Client: The site on this Prochlorococcus DUF3143 domain-containing protein mixes greasy side chains with charges of both signs, mostly on strands. How can a nanobody cover the former without leaving the latter buried and unpaired?

Target: MFPSDTPINQHSLQALELWLKDLGATQDIENLSKWNLLLSNWNATIVFEQDDLSVIWESGGKLTKRLFSYCINREDIENAILQGP

Starting nanobody: EVQLLESGGGEVQPGGSLRLSCAASGFTVSDYGMSWYRQAPGKQREWVSYILTADVIFYAESVKGRFTISRDNAKNTLYLQMSSLRAEDTAVYYCAKSDESGPEFEIEDAPDVWGQGTLVTVKP

In silico complex, binder last:
Amino acid sequence: MFPSDTPINQHSLQALELWLKDLGATQDIENLSKWNLLLSNWNATIVFEQDDLSVIWESGGKLTKRLFSYCINREDIENAILQGP
Amino acid sequence: EVQLLESGGGEVQPGGSLRLSCAASGFTVSDYGMSWYRQAPGKQREWVSYILTADVIFYAESVKGRFTISRDNAKNTLYLQMSSLRAEDTAVYYCAKSDESGPEFEIEDAPDVWGQGTLVTVKP
Repeated sequence: MFPSDTPINQHSLQALELWLKDLGATQDIENLSKWNLLLSNWNATIVFEQDDLSVIWESGGKLTKRLFSYCINREDIENAILQGP
Repeated sequence: EVQLLESGGGEVQPGGSLRLSCAASGFTVSDYGMSWYRQAPGKQREWVSYILTADVIFYAESVKGRFTISRDNAKNTLYLQMSSLRAEDTAVYYCAKSDESGPEFEIEDAPDVWGQGTLVTVKP
């Protein structure tokens, strides 16, 4: 997928993997649907679940989880991940 | 009716091990975030470990490397394997269920159902 205003559910798996790799995330070896992204203020975990994309932010023992519909544009989810909870 | 029942607490020597169990009824443990909390006498209840859907696991810094959270979906049961126990681990341990279906949740506000607790005493 190239246009950033395209919903996540209209991306191929390979496009989503490239997107997360380009964002700086690393894929979990044991769970290929799970990605880790180190941010300056947070450690983010991104999980492709059956019905939703989950993002979990961790900082200093505080955890915040948010679910994103796969119908949301890639740029909106990307901005939410980078901005933090 | 949603219920959580903890067991497995007891007295143990420093350096020892215990496994806590939390039998769930009225819901499926794999559909929700599950957690362990503890409360020492005279202190606030604190989270110990979380296991979220998709098996994303977090530990409090004070227990990392010593405690392991897991669940057995066939038995509908959550576990906390505790090792290298210390006197400061003495507390009542609580199992909790969280609803992860909201737009967001935070660990301190997450639990909606609590068990009754099981006492762990590590002799000084």

Consultant: All structures and effects on binding here come from computed models of the complex, not from measurement. Numbering is sequential along each chain, with no antibody scheme.

Client: The first step changes the binder with D31→S in CDR1 and I107→V in CDR3.

Consultant: The predicted effect is about neutral. Neither design docks convincingly, so contacts offer no explanation. The starting sequence remains the current lead.

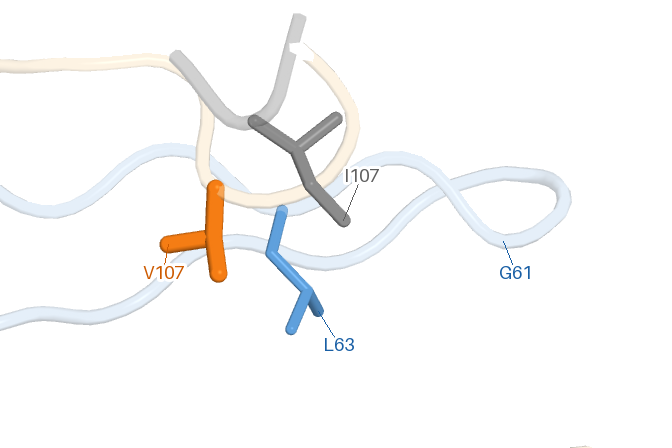
I107→V with target G61 and L63; old side chains are gray, new ones orange and target residues blue. Throughout, dashed lines are the polar contacts of just the one model drawn; the discussion ignores those that don't recur across predictions.

Client: What about F58→P in CDR2 with F105→I in CDR3?

Consultant: Negative, by prediction. Two aromatic rings go, but without a reliable complex their role is unclear.

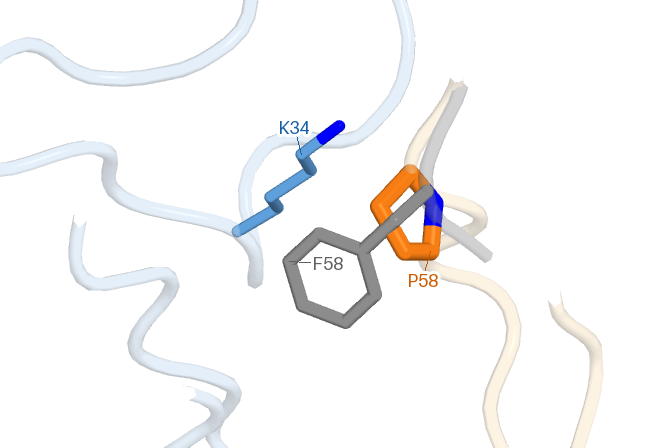
F58→P with target K34.

Client: And F58→N, plus E100→W and P103→W in CDR3?

Consultant: The predicted effect is again negative. Despite the tryptophans' broad surfaces, the binder's placement stays uncertain.

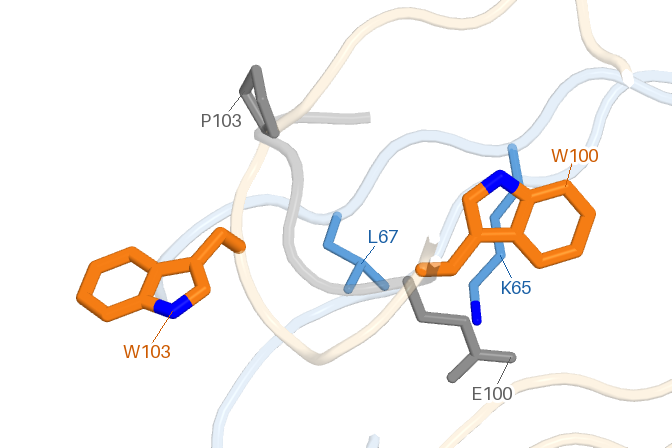
P103→W and E100→W with target K65 and L67.

Client: Suppose F58→T accompanies F105→Y.

Consultant: That is also predicted to be negative, with docking still unresolved. All three setbacks replace binder F58, though never alone.

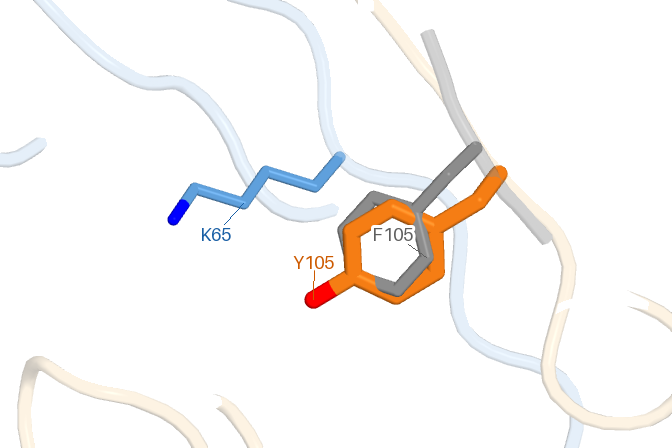
F105→Y with target K65.

Client: How about L52→D in CDR2, with P103→T and E104→W in CDR3?

Consultant: The predicted effect is strongly positive, making this the current lead. A credible interface appears. Binder D52 forms a salt bridge with target K65, which leucine cannot do, and rests against target I56, although the target's like-charged E49 is close. Binder T103 packs against target L67 and shares a backbone hydrogen bond with it, plausibly helped by removing proline, which restricts the backbone and lacks an amide hydrogen. Binder W104 lies against target R66, a pairing that suits an aromatic ring and arginine's flat cation. No single change can take the credit.

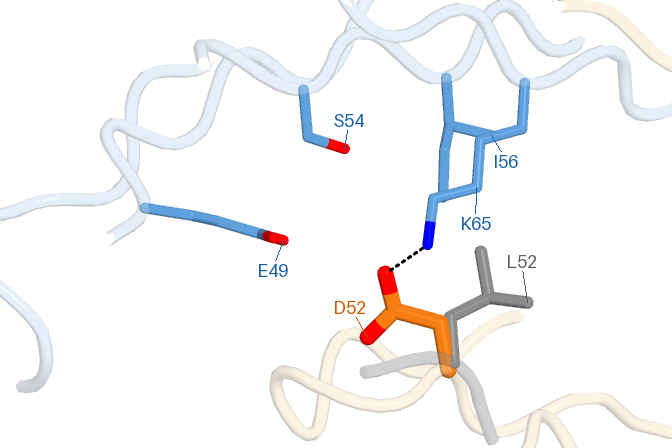
L52→D with target E49, I56 and K65.

Client: From there, what do Y50→F in CDR2 and E106→Q in CDR3 do?

Consultant: They have a large negative predicted effect. In the current lead, Y50 touches target L63 and E106 forms a salt bridge with target K62. The variant no longer docks reliably, perhaps through losing the hydroxyl, the charge or both.

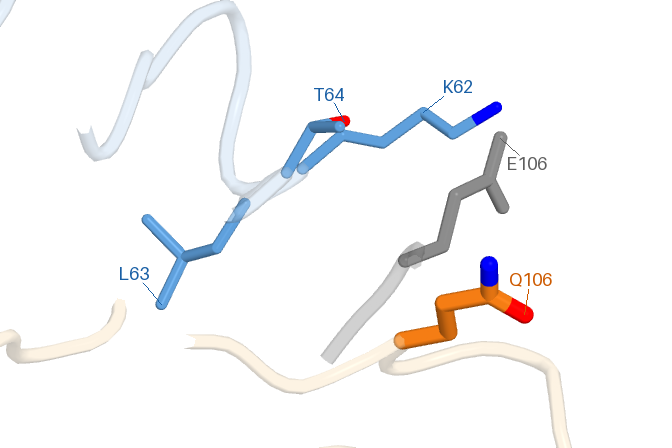
E106→Q with target K62, L63 and T64.

Client: Consider D52→Y and T53→V in CDR2, with T103→L.

Consultant: The prediction is sharply negative. Tyrosine hydrogen-bonds to target E49 and K65 but gives up the salt bridge. Binder residue 53 merely grazes target E49 instead of K65. Leucine keeps the backbone bond to target L67 but loses the packing. These losses apparently outweigh the gains, which include a bond from binder A54's backbone to target N31.

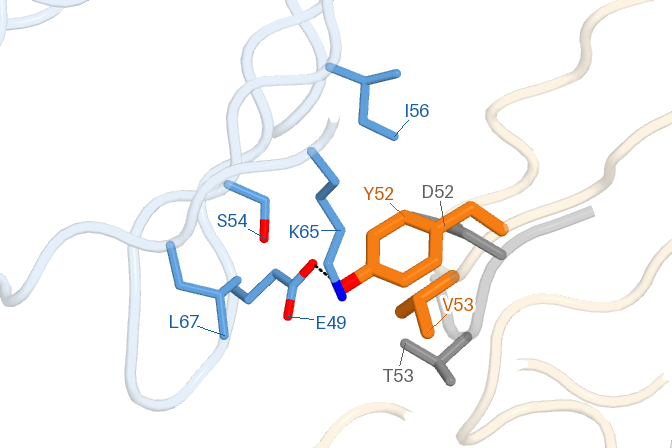
D52→Y and T53→V with target E49, I56 and K65.

Client: What follows from A54→V and F58→Y, both in CDR2?

Consultant: A strongly negative predicted effect, with no dependable docking. In the current lead, A54 brushes target E49 and F58 covers target I56 and L63. Extra bulk, or a hydroxyl on that greasy patch, may fit poorly.

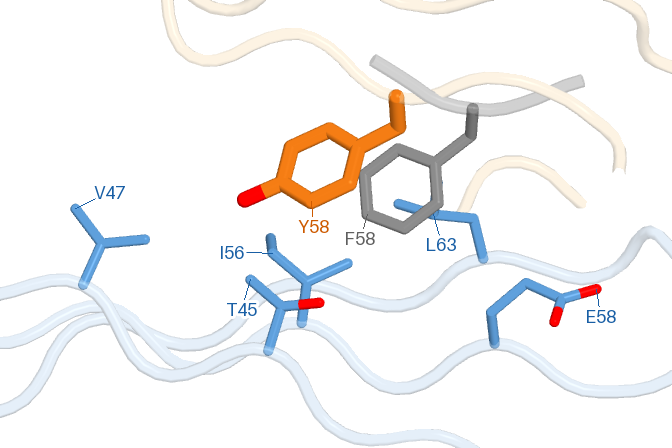
F58→Y with target T45, I56 and L63.

Client: And Y50→N and Y59→M in CDR2, with G102→D in CDR3?

Consultant: This step is predicted to be heavily negative, and the placement becomes uncertain. Binder Y59 and G102 only skim target E58 and L67 respectively, so losing Y50's ring from target L63 is a reasonable suspect, though replacing a flexible glycine could matter too.

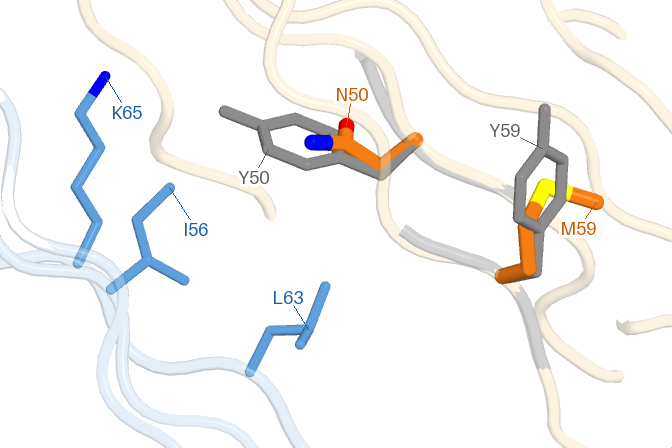
Y50→N and Y59→M with target I56, L63 and K65.

Client: What of D52→L, W104→E and F105→Y?

Consultant: Their predicted effect is strongly negative. Leucine forfeits the bridge to target K65 and hardly reaches I56, while binder V56 leaves target T45. Glutamate still lies against target R66, and tyrosine retains phenylalanine's packing and backbone bond with K65. The lost bridge is a likely contributor.

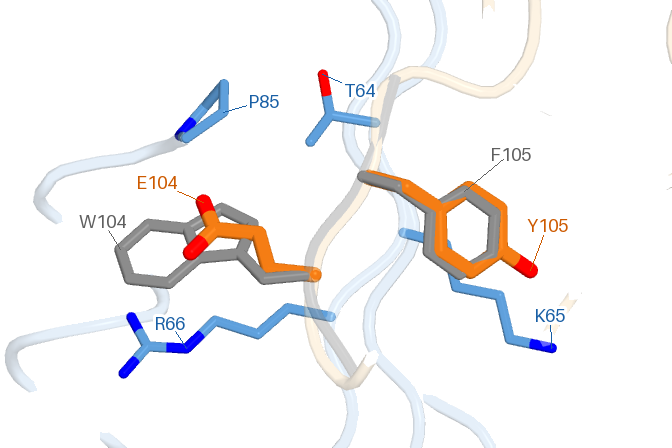
F105→Y and W104→E with target K65 and R66.

Client: How do I107→V and P111→I in CDR3 fare?

Consultant: The predicted effect is positive, and both join the current lead. Valine keeps the backbone bond and packing with target L63 but no longer reaches K65. Binder residue 111 has no lasting target contact either way. Elsewhere, binder W47 in the framework gains target E58 and binder F58 gains T45, while binder D52 and V56 lose their packing on I56 and T45 respectively. The interface seems to resettle, but which change drives that is unclear.

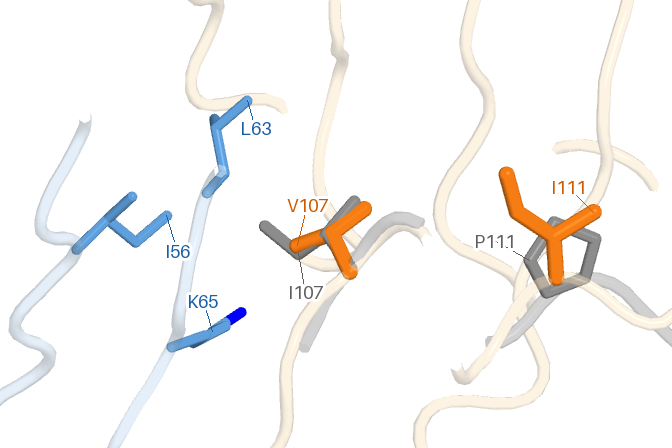
I107→V and P111→I with target I56, L63 and K65.

Client: Then T103→V with F105→H?

Consultant: Very negative in the prediction, with convincing docking lost. The current lead's T103 and F105 pair backbones with target L67 and K65 and pack against them. Smaller, more polar histidine may cover the lysine's hydrocarbon stem less well.

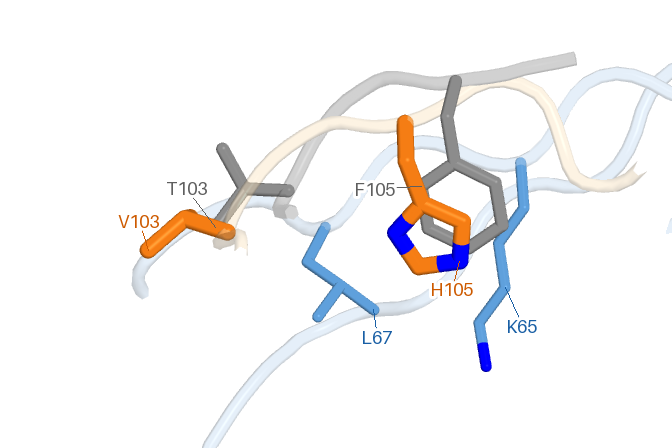
F105→H and T103→V with target K65 and L67.

Client: What happens with Y50→W and F58→N?

Consultant: The predicted effect is large and negative. Tryptophan reaches target I56 as well as L63, and binder A54 gains packing on target E49. Asparagine, however, trades packing across target T45, I56 and L63 for a hydrogen bond to T45, probably a poor exchange on a largely nonpolar patch.

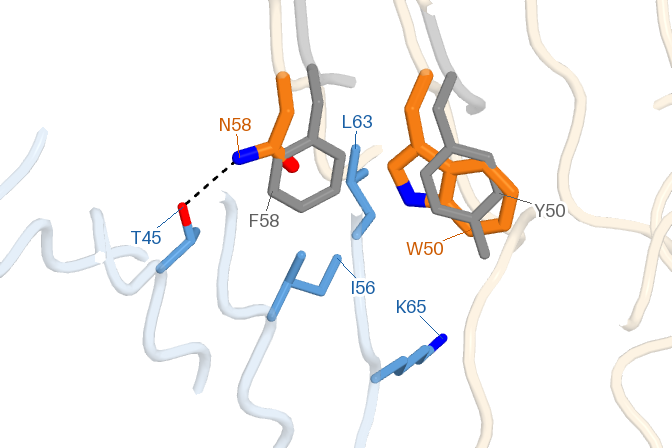
F58→N and Y50→W with target T45, I56 and L63.

Client: And T103→V paired with V107→L?

Consultant: That comes out negative in the models. Both positions keep their backbone bonds and packing, with target L67 and L63 respectively. Binder F58 loses touch with L63, but the contacts explain little here.

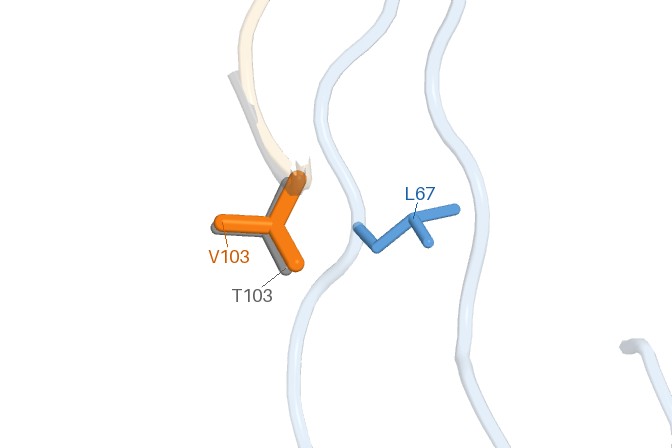
T103→V with target L67.

Client: Take T103→G with W104→E.

Consultant: The computed effect is strongly negative, even though glutamate adds a salt bridge to target R66. Glycine keeps the backbone bond to target L67 but has no side chain to pack there. The new charge pair apparently cannot offset a looser backbone or less covered surface.

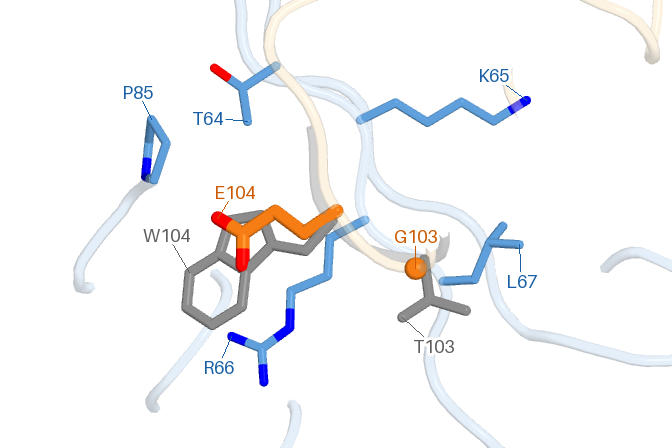
W104→E and T103→G with target R66 and L67.

Client: What about V56→T in CDR2, with W104→E and F105→Y?

Consultant: Prediction puts this far on the negative side, and the contacts do not show why. Threonine keeps target V47 and adds K34, glutamate bridges to target R66, tyrosine holds target K65, and binder A54 gains target E49. Every step that removes W104 fares badly, suggesting that its ring matters, although none isolates it.

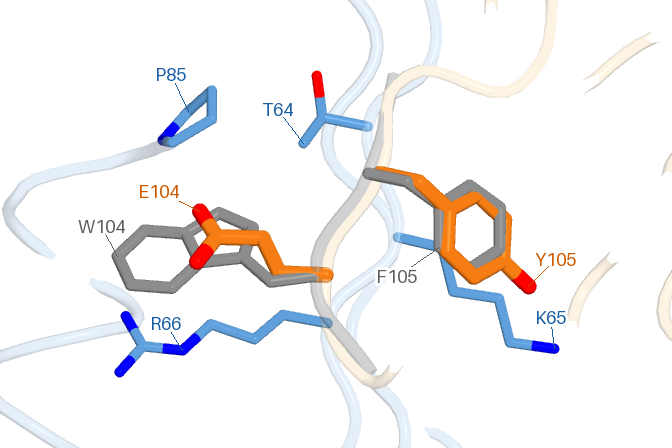
F105→Y and W104→E with target K65, R66 and P85.

Client: And F58→L, with S98→L in CDR3?

Consultant: Here the predicted effect is positive, and both changes are kept. Binder L58 stays on target T45 and I56 but releases L63, while binder Y50 gains packing on I56 and a hydrogen bond to target K65. A smaller, still greasy neighbor may let the tyrosine settle in. Binder residue 98 makes no persistent target contact before or after, though it could act indirectly.

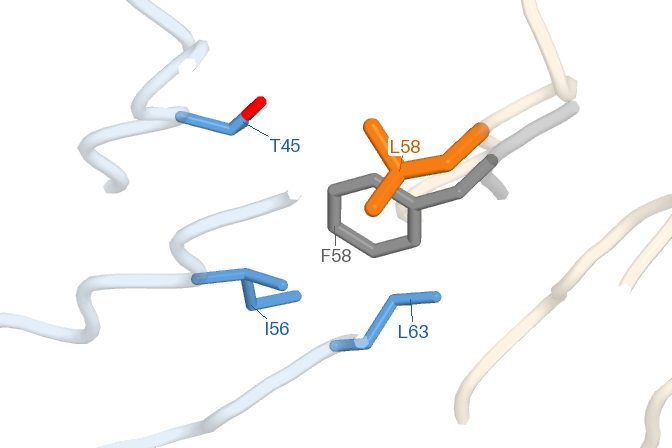
F58→L with target T45, I56 and L63.

Client: Which design comes out best overall?

Consultant: That last one, which is predicted to be far better than the start and has a confidently modelled interface. It carries L52→D, F58→L, S98→L, P103→T, E104→W, I107→V and P111→I.

Final nanobody: EVQLLESGGGEVQPGGSLRLSCAASGFTVSDYGMSWYRQAPGKQREWVSYIDTADVILYAESVKGRFTISRDNAKNTLYLQMSSLRAEDTAVYYCAKLDESGTWFEVEDAIDVWGQGTLVTVKP

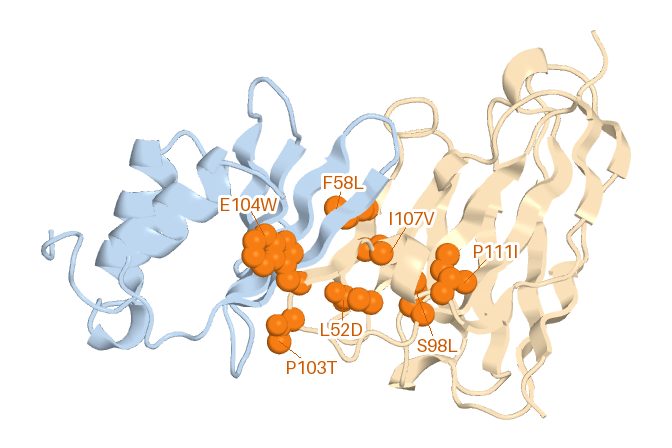
The final complex, with the target pale blue, the binder pale orange and side chains that differ from the start as orange spheres.

Client: So what does this target want from a binder?

Consultant: The predictions favor a CDR3 that runs alongside a target strand, with binder residues 103, 105 and 107 pairing backbones with target L67, K65 and L63. The favored side chains are threonine at 103, tryptophan at 104 against target R66, phenylalanine at 105 and compact valine at 107.

They also favor polar partners around target K65: salt bridges from binder D52 and E100, and a hydrogen bond from Y50. Nonpolar packing completes the site, with binder W47 and Y50 on target L63, Y50 and L58 on target I56, and V56 on target V47. Nearby, binder I57's backbone bonds to target K34.

Because the changes come in groups, the cautions are inferences: avoid losing the acid at 52, putting a polar residue at 58, using proline or glycine at 103, or trading the ring at 104 for a charge. In these models, an added hydrogen bond or salt bridge does not by itself make a better design.